A tyrosine on one helix of the target, an HNH endonuclease, is the landmark of a largely helical site that also holds a tryptophan and a mix of acidic and basic residues. The binder is an antibody Fv, with its heavy and light chains each numbered sequentially. All structures and binding outcomes here come from computer models, and none has been measured.

Target: MKSVIGVYLDNSDFFYHRARFLDAIEMIESGFKEYRLAHDDLEALQGNSVFTLQAKALCKSRIDIASKKIERGMSWLRTAEINMGQWYGENLENKRTFVNVENLKDY

Starting design: VH: EVQLLESGGGLVQPGGSLRLSCAASGINLGSYGFIYWVRQAPGKGLEWIGSIDGKDPSLTYYADSAKGRFTISRDNSKNTLYLQMNSLRAEDTAVYYCARDGSDIPETMYLWGQGTLVTVSS VL: DIQMTQSPSSLSASVGDRVTITCQASESVINNYLAWYQQKPGKAPKLLIYRASNLQSGVPSRFSGSGSGTDFTLTISSLQPEDFATYYCQQSNPLSDEPYTFGGGTKVEIK

The two are predicted to dock like this:
Amino acid sequence: MKSVIGVYLDNSDFFYHRARFLDAIEMIESGFKEYRLAHDDLEALQGNSVFTLQAKALCKSRIDIASKKIERGMSWLRTAEINMGQWYGENLENKRTFVNVENLKDY
Amino acid sequence: EVQLLESGGGLVQPGGSLRLSCAASGINLGSYGFIYWVRQAPGKGLEWIGSIDGKDPSLTYYADSAKGRFTISRDNSKNTLYLQMNSLRAEDTAVYYCARDGSDIPETMYLWGQGTLVTVSS
Amino acid sequence: DIQMTQSPSSLSASVGDRVTITCQASESVINNYLAWYQQKPGKAPKLLIYRASNLQSGVPSRFSGSGSGTDFTLTISSLQPEDFATYYCQQSNPLSDEPYTFGGGTKVEIK
Repeated sequence: MKSVIGVYLDNSDFFYHRARFLDAIEMIESGFKEYRLAHDDLEALQGNSVFTLQAKALCKSRIDIASKKIERGMSWLRTAEINMGQWYGENLENKRTFVNVENLKDY
Repeated sequence: EVQLLESGGGLVQPGGSLRLSCAASGINLGSYGFIYWVRQAPGKGLEWIGSIDGKDPSLTYYADSAKGRFTISRDNSKNTLYLQMNSLRAEDTAVYYCARDGSDIPETMYLWGQGTLVTVSS
Repeated sequence: DIQMTQSPSSLSASVGDRVTITCQASESVINNYLAWYQQKPGKAPKLLIYRASNLQSGVPSRFSGSGSGTDFTLTISSLQPEDFATYYCQQSNPLSDEPYTFGGGTKVEIK
């Protein structure tokens, strides 16, 4: 067997953090949609009856939840990007055996 | 072969304590993803008890039924997760499973151990 | 936290039947983080479906999941002898201090 040069990649961390990144984008998009709907509902409520004030309070709660969803999604996005970058740096700096560059595009 | 193996179950009196272990092989518990404790009382459904993140152990969560009584910890050098159970009650009688996220499946209990039985009885 | 109502609690069916199991969440399930598990007596649960509709590798194609928001369905298109088991749904809410909730289970028995 002549020399075979291969790249050993443990890509489990990369794929997990990529999944988190994609989930974070979905969470952010959903949060903005929910924020807009709750904001529009709040603006549509008029008057100061007990019923109306209670409905306004629920809309404000929905806005708060949507804001927390967006914030959590942004945190996930940053963390996933960092972890993917750390995985990439660790695997390159550990001088693992490499396959030629064209095989990497199949990941 | 990737597996999780629970141990430490047994018979204990109400008010007692017990520590369960979940040993991992073929997978690194200090990596990505959550690791979970889930229990199942005899003839009953599944109940999530708590979870801890593989990379950031400060991300630890407990069910209300476990808060203040149960503690999740891990020893990455032994690749082992622990569940310390204190002030045990009869309703804590169950098979206890550990479980883990898949490599690209967050928030989902992909890999499960075989379970260990805890019986809390006088 | 989110309550999961799973129905029916049990059903009897024959080999070849189409089986439908439902889960209803008390609040909308974020990111469709809804999983389905199969459990046989004395065994750990096994993942079938993740993210509501994605079939786990190695799971037969007769299993399918659907739904979004609060209403989710597991379907077995043609029941096989090895499918007699208890099925659980499970949701994850990343905004909650108690993120994970299981449904009560559905036991599928031979008629």

At the start, the heavy chain covers the target's Ser12, Asp13, Tyr16 and Arg20, while the light chain meets its Asp23, Glu26, Met27, Lys69, Arg72 and Trp76. Each variant is made from the running best and compared with it.

Q: What does light p.Pro99Arg, in CDR-L3, do?

A: Predicted affinity rises, and this variant becomes the running best. The proline had no steady target contact, and the arginine sits near target Arg20, a pairing of like charges that does not explain the gain. Heavy Glu107 now packs against target Trp76, so the benefit may come indirectly, through the arrangement of neighboring loops.

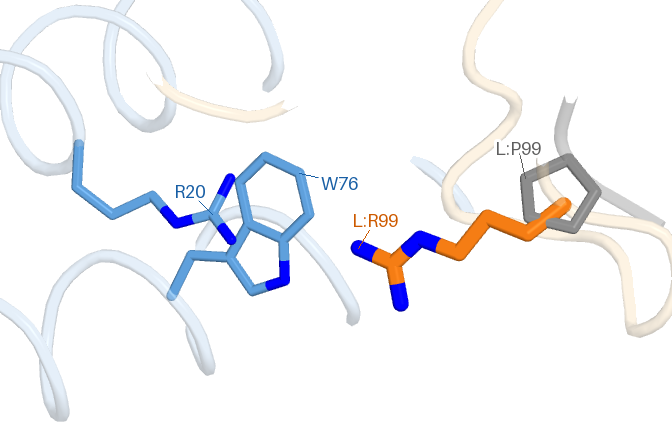
Light p.Pro99Arg with target Arg20 and Trp76; in the close-ups, old side chains are gray, new ones orange and target residues blue. In every panel, a dashed line is a polar contact in that particular model; the discussion ignores those that don't recur across predictions.

Q: How does light p.Tyr33Arg, in CDR-L1, fare?

A: It is predicted to impair binding severely. The tyrosine hydrogen-bonds to target Asp23 and packs against both that residue and Trp76, whereas the variant cannot be placed reliably. Arginine could in principle pair with the aspartate, but it probably cannot replace the ring's fit.

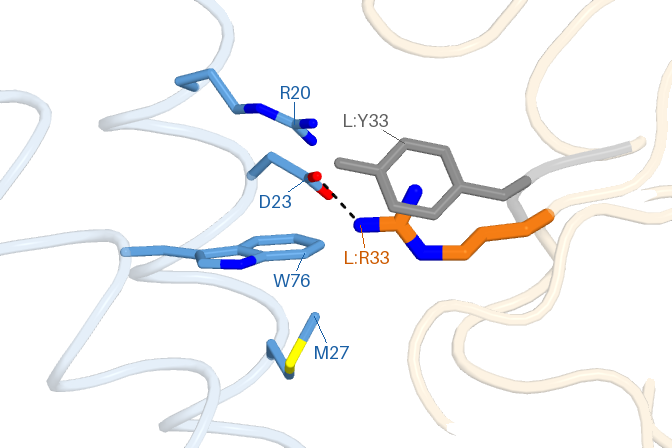
Light p.Tyr33Arg with target Arg20, Asp23, Met27 and Trp76.

Q: What follows from heavy p.Gly26Trp, in CDR-H1?

A: The mutation is predicted to be harmless, though no real help, and it is not kept. Neither residue makes steady contact with the target, which probably explains why so much added bulk matters so little.

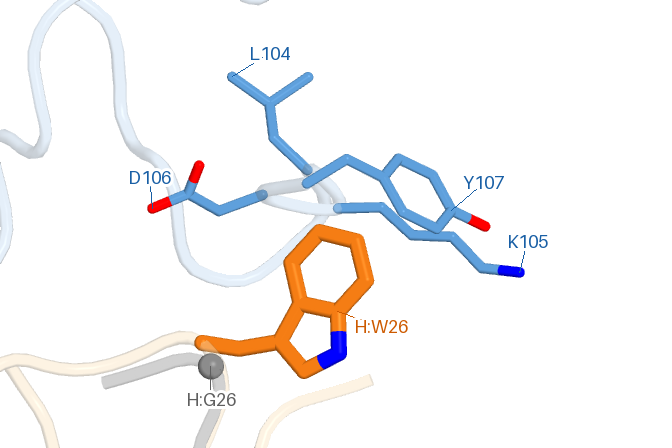
Heavy p.Gly26Trp with target Leu104, Lys105, Asp106 and Tyr107.

Q: What about heavy p.Glu107Gly, in CDR-H3?

A: Predicted affinity falls sharply. The glutamate forms a salt bridge with target Arg20 and packs against it and Trp76. Glycine offers neither charge nor side-chain surface and may also loosen the loop, any of which could explain why no dependable binding pose remains.

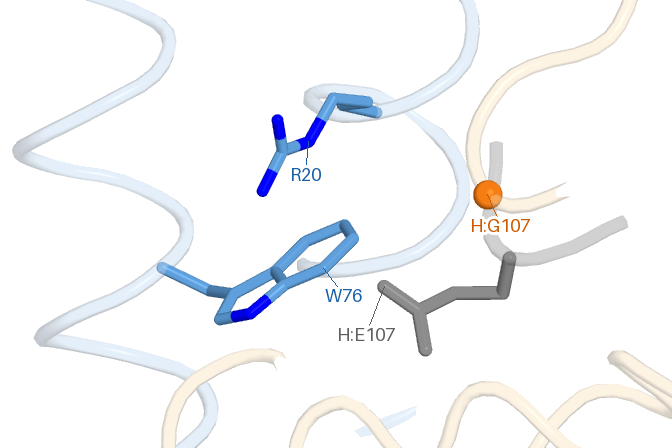
Heavy p.Glu107Gly with target Arg20 and Trp76.

Q: What happens when heavy p.Asn28Gly/p.Asp101Phe/p.Gly102Lys, in CDR-H1 and CDR-H3, joins light p.Ile30Glu, in CDR-L1?

A: The modelled interface deteriorates greatly, leaving the pose uncertain. In the running best, heavy Asp101 hydrogen-bonds to target Tyr16, heavy Gly102 grazes that tyrosine, and heavy Asn28 has no steady contact. Light Ile30 packs against target Met27 and Lys69. Losing the hydrogen bond, crowding the tyrosine and charging a hydrophobic contact are all plausible causes that this variant cannot separate.

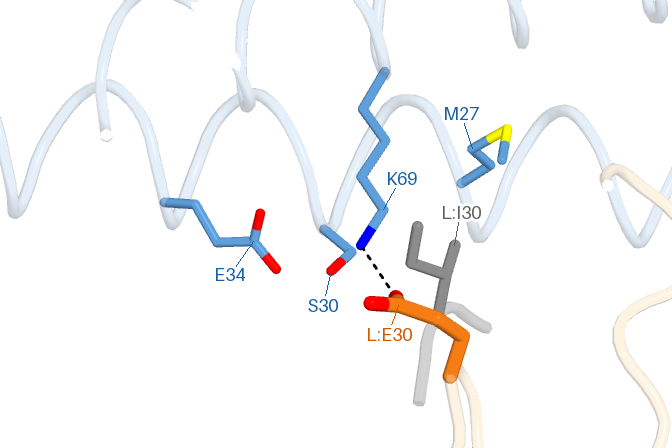
Light p.Ile30Glu with target Met27, Ser30, Glu34 and Lys69.

Q: How does light p.Asn31Asp, in CDR-L1, turn out?

A: It is predicted to be very harmful, with no trustworthy pose. The asparagine hydrogen-bonds to the backbone of target Asp23. Aspartate has almost the same shape, but it lacks the amide hydrogen donor and brings negative charge toward target Asp23 and Glu26, so chemistry is a likelier cause than size.

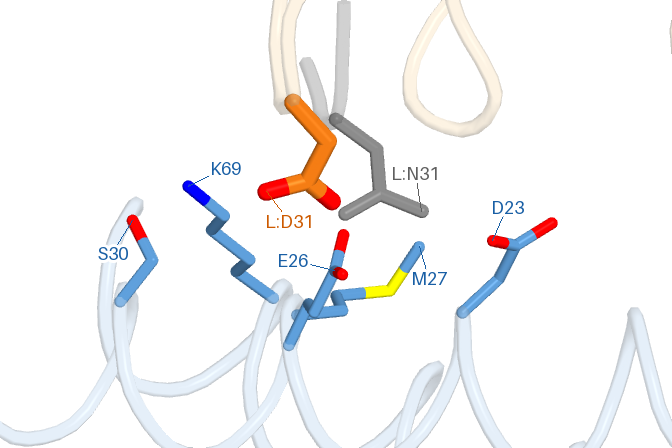
Light p.Asn31Asp with target Asp23, Glu26, Met27, Ser30 and Lys69.

Q: What is the effect of light p.Arg99Glu, in CDR-L3?

A: Predicted affinity falls, so the arginine stays. One might expect glutamate to attract target Arg20, but it makes no steady target contact. Light Asp97 gains a salt bridge with target Arg72, while heavy Glu107 loses its packing on target Trp76 and light Asn31 loses its hydrogen bond to the target backbone. As with the change from proline, this position seems to act through its neighbors.

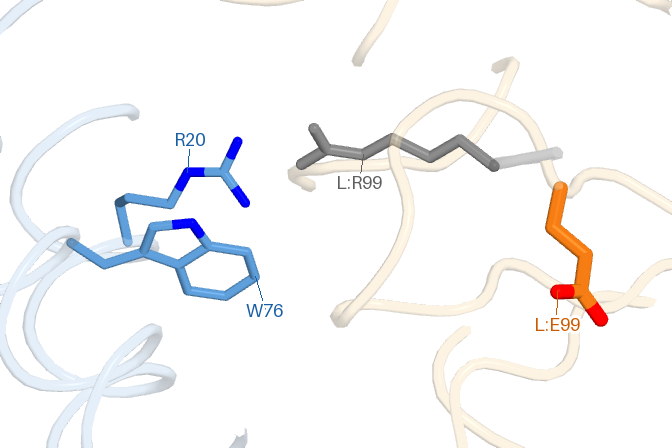
Light p.Arg99Glu with target Arg20 and Trp76.

Q: What comes of light p.Tyr33Gly, in CDR-L1?

A: Binding is predicted to be badly impaired, and the model finds no convincing placement. Glycine removes both the hydroxyl that bonds to target Asp23 and the ring that lies against target Trp76. Together with the arginine result, this suggests that the site depends on tyrosine's combination of flat surface and polar tip.

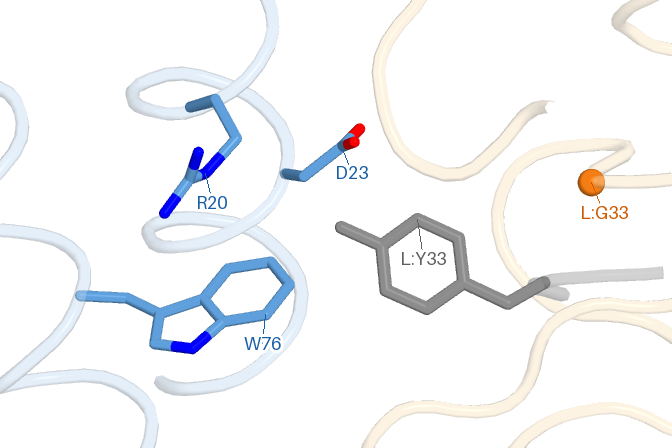
Light p.Tyr33Gly with target Arg20, Asp23 and Trp76.

Q: How does heavy p.Gly26Met/p.Ser31Thr/p.Tyr32Glu/p.Gly33Ala, all in CDR-H1, compare?

A: Predicted affinity drops steeply, and the pose becomes unreliable. Heavy Tyr32 normally packs against target Ser12, Asp13 and Tyr16, and its backbone hydrogen-bonds to Asp13, as does heavy Ser31. Heavy Gly33 only brushes target Tyr16, and heavy Gly26 has no steady contact. Swapping a ring for an acid beside the target's aspartate is a reasonable suspect, but that mutation is not isolated.

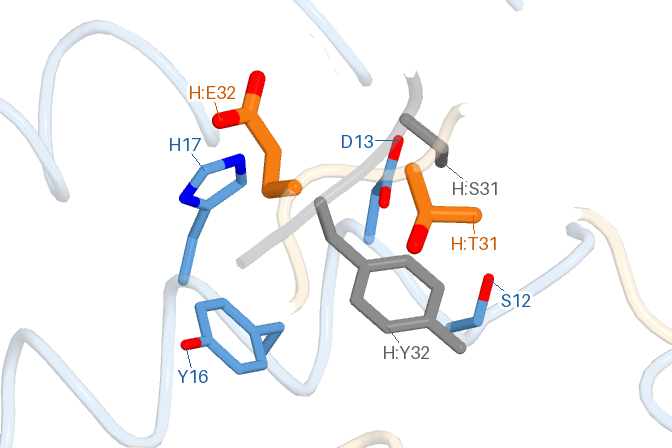
Heavy p.Ser31Thr/p.Tyr32Glu with target Ser12, Asp13, Tyr16 and His17.

Q: What results from heavy p.Asn28Ser/p.Ser103Tyr, in CDR-H1 and CDR-H3, with light p.Pro94Ser/p.Leu95Phe, in CDR-L3?

A: The combination is predicted to be highly harmful and yields no credible pose. Heavy Asn28 has no steady contact, but heavy Ser103 packs on target Ser12 and shares a backbone hydrogen bond with target Tyr16. Light Pro94 rests on target Met27 and Trp76 and bonds through its backbone to Arg72, while light Leu95 lies against target Lys68, Lys69 and Arg72. The new rings may crowd these spots, or losing proline may relax the loop.

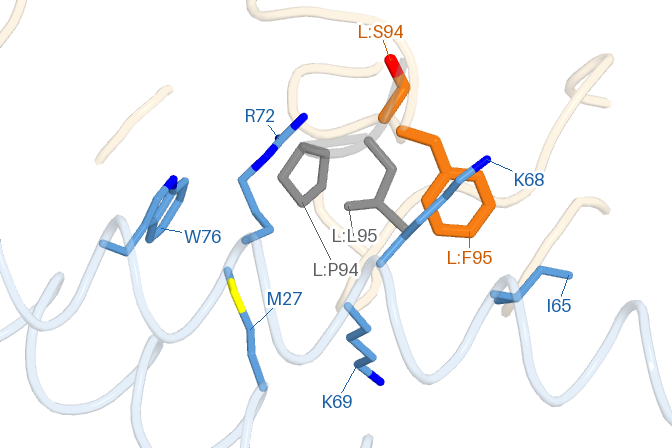
Light p.Pro94Ser/p.Leu95Phe with target Met27, Ile65, Lys68, Lys69, Arg72 and Trp76.

Q: What does heavy p.Asp101Ile, in CDR-H3, do?

A: The modelled interface deteriorates severely, and its geometry can no longer be trusted. The aspartate packs against target Tyr16 and hydrogen-bonds to it. Isoleucine could offer packing but no side-chain hydrogen bond, which suggests that this position needs a polar group.

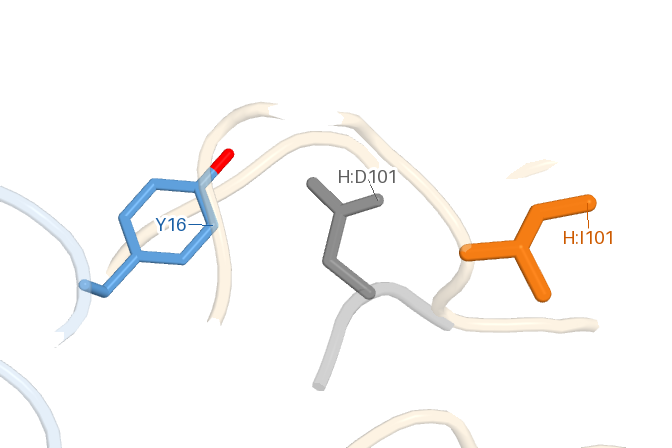
Heavy p.Asp101Ile with target Tyr16, the variant laid onto the earlier design's pose.

Q: How does heavy p.Gly26Asp/p.Gly33Arg, in CDR-H1, fare alongside light p.Tyr33Trp/p.Pro94Gly, in CDR-L1 and CDR-L3?

A: Predicted affinity falls a long way, with no secure pose. Heavy Gly26 has no steady contact, but arginine adds bulk where heavy Gly33 skims target Tyr16. In the light chain, tryptophan lacks the hydroxyl of Tyr33 that bonds to target Asp23, and glycine gives up the packing of Pro94 on target Met27 and Trp76. With so much changed, no single mutation can be blamed.

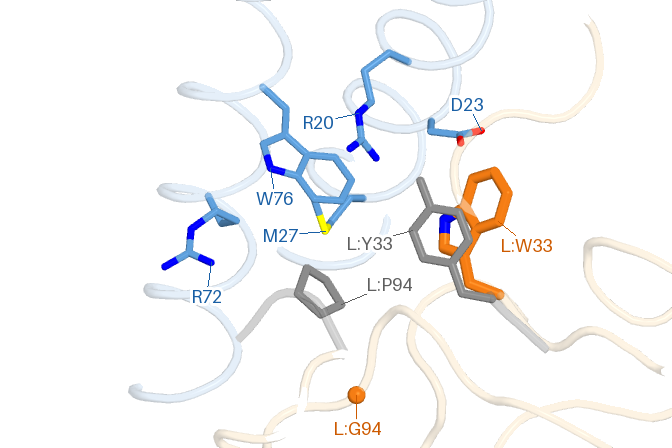
Light p.Tyr33Trp/p.Pro94Gly with target Arg20, Asp23, Met27, Arg72 and Trp76, the variant laid onto the earlier design's pose.

Q: What follows from light p.Ile30Asp, in CDR-L1?

A: This mutation is predicted to impair binding greatly, leaving the Fv's placement in doubt. Isoleucine packs against target Met27 and Lys69. Although aspartate might seem a match for lysine, the position probably needs nonpolar surface, a reading also consistent with the earlier variant that carried glutamate here.

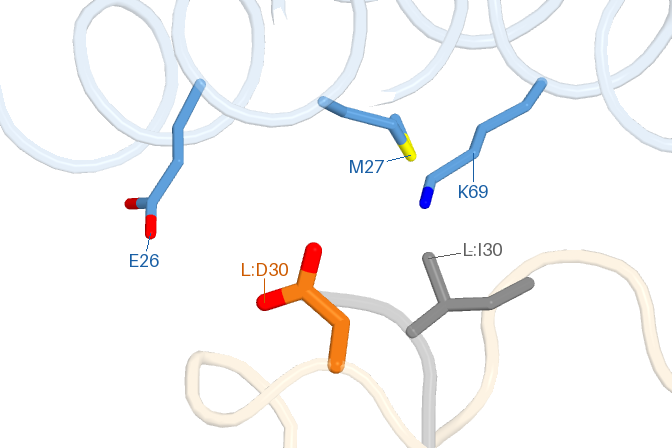
Light p.Ile30Asp with target Glu26, Met27 and Lys69, the variant laid onto the earlier design's pose.

Q: What happens with heavy p.Gly26Ala/p.Ser103Ile/p.Pro106Phe, in CDR-H1 and CDR-H3, plus light p.Arg99Leu, in CDR-L3?

A: The set is predicted to be very harmful, and no reliable complex emerges. Heavy Pro106 nestles against target Tyr16, Ala19 and Arg20, and heavy Ser103 lies close against target Ser12 and Tyr16, so larger residues may not fit. The variant also removes light Arg99 from beside target Arg20 and alters heavy Gly26, which has no steady contact. The individual contributions remain unknown.

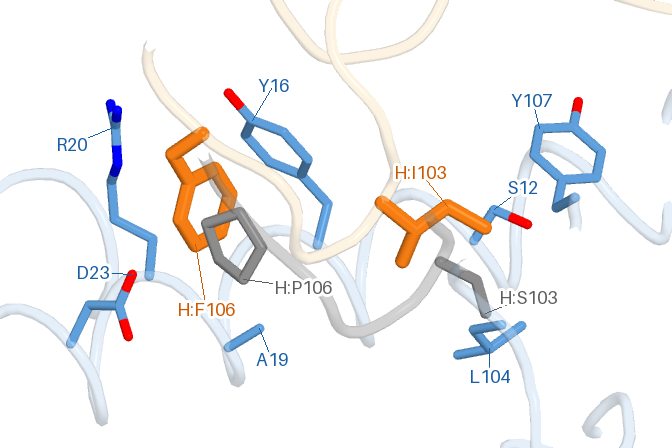
Heavy p.Ser103Ile/p.Pro106Phe with target Ser12, Tyr16, Ala19, Arg20, Asp23, Leu104 and Tyr107.

Q: How does heavy p.Asp101Glu, in CDR-H3, turn out?

A: It is predicted to improve binding and becomes the running best. Glutamate keeps the hydrogen bond and packing with target Tyr16 and adds a salt bridge with target Arg20, probably because its extra methylene extends the acid's reach. Elsewhere, heavy Tyr32 gains a hydrogen bond to target Asn83, while heavy Pro106 and Glu107 lose their packing on target Tyr16 and Trp76, respectively.

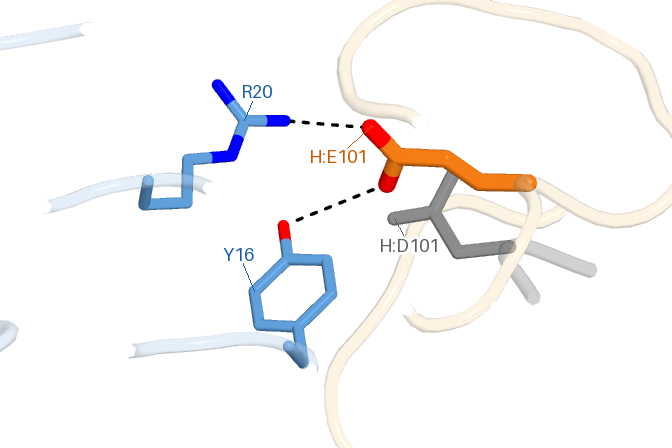
Heavy p.Asp101Glu with target Tyr16 and Arg20.

Q: What comes of heavy p.Ser31Lys/p.Leu59Ala/p.Asp104Asn/p.Ile105Met, spread over all three heavy CDRs?

A: The modelled interface improves, and the whole set passes into the running best. Heavy Lys31 packs against target Asp13, which the serine by now only grazed. Heavy Asn104 brushes target Ala19, where the aspartate brushed Phe15 and Ala19, and heavy positions 59 and 105 make no steady contact before or after.

Heavy Lys55 gains packing and a hydrogen bond with target Asn83. Heavy Tyr32 gains packing on target Ser12 but loses it on His17, along with its hydrogen bonds to Asp13 and Asn83. A lysine near an aspartate may help, but no salt bridge appears and no mutation can be credited alone.

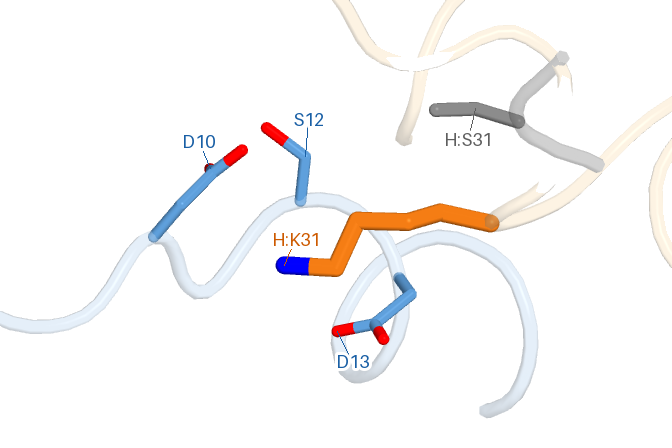
Heavy p.Ser31Lys with target Asp10, Ser12 and Asp13.

Q: What is the effect of light p.Leu95Asp, in CDR-L3?

A: Predicted affinity falls sharply. The aspartate forms a salt bridge with target Arg72 and a hydrogen bond with Trp76, but gives up leucine's packing against target Lys68, Lys69 and Arg72. The heavy chain's contacts shift too: Lys55 trades target Asn83 and Gln86 for a salt bridge with Asp13, Lys31 packs on target Asp10, and Tyr32 regains its backbone bond to target Asp13. The new polar contacts apparently do not repay the lost packing and the cost of stripping water from a charge.

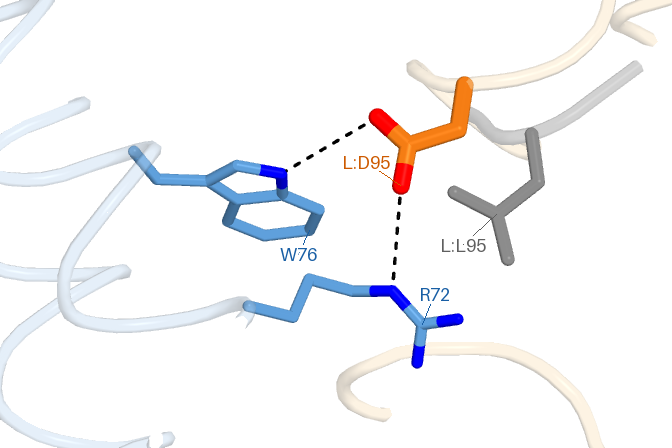
Light p.Leu95Asp with target Arg72 and Trp76, the old binder laid onto the new pose.

Q: What about light p.Leu95Val, in CDR-L3?

A: Predicted affinity is essentially unchanged, and leucine is retained. Valine still packs against target Lys68 and Lys69, though no longer against Arg72. Set beside the aspartate result, this suggests that nonpolar contact with the lysines' hydrocarbon stems matters more than reaching the arginine.

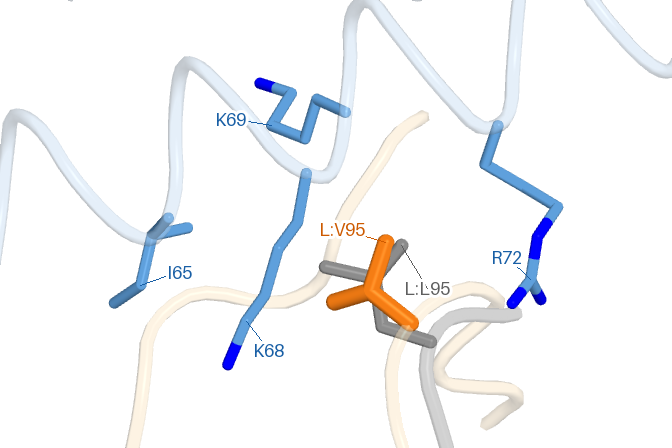
Light p.Leu95Val with target Ile65, Lys68, Lys69 and Arg72.

The best design overall carries light p.Pro99Arg and heavy p.Ser31Lys/p.Leu59Ala/p.Asp101Glu/p.Asp104Asn/p.Ile105Met. It is predicted to bind far better than the starting design, and its interface is modelled with confidence.

Final design: VH: EVQLLESGGGLVQPGGSLRLSCAASGINLGKYGFIYWVRQAPGKGLEWIGSIDGKDPSATYYADSAKGRFTISRDNSKNTLYLQMNSLRAEDTAVYYCAREGSNMPETMYLWGQGTLVTVSS VL: DIQMTQSPSSLSASVGDRVTITCQASESVINNYLAWYQQKPGKAPKLLIYRASNLQSGVPSRFSGSGSGTDFTLTISSLQPEDFATYYCQQSNPLSDERYTFGGGTKVEIK

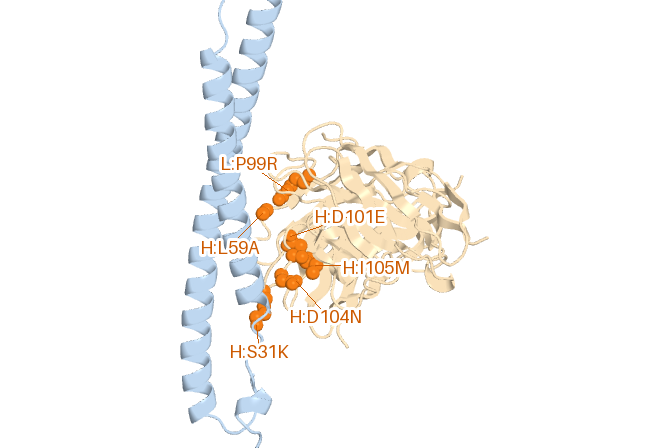
The whole final complex, with the target pale blue, the binder pale orange and side chains that differ from the start shown as orange spheres.

Around target Tyr16 and Arg20, the predictions favor acids in CDR-H3: glutamate at heavy 101, long enough to engage both, and glutamate at heavy 107, paired with the arginine. Heavy Tyr32, Ser103 and Pro106 supply close packing, although they were changed only in combinations. Heavy Lys31 and Lys55 meet target Asp13 and Asn83, respectively, but their individual value is untested.

On the light chain, the predictions favor tyrosine at 33 against target Asp23 and Trp76, a neutral amide at 31 for the target's backbone, isoleucine at 30, and leucine or valine at 95. Light Arg51 pairs with target Asp23 and Glu26, and light Pro94 rests on target Trp76. At light 99, arginine is preferred to proline or glutamate, probably for indirect reasons.

The predictions argue against acids at light 30, 31 and 95, arginine or glycine at light 33, isoleucine at heavy 101, and glycine at heavy 107. Opposite charge alone is a poor guide on this target: the predictions favor acids facing its Arg20, but nonpolar side chains against its Lys68 and Lys69.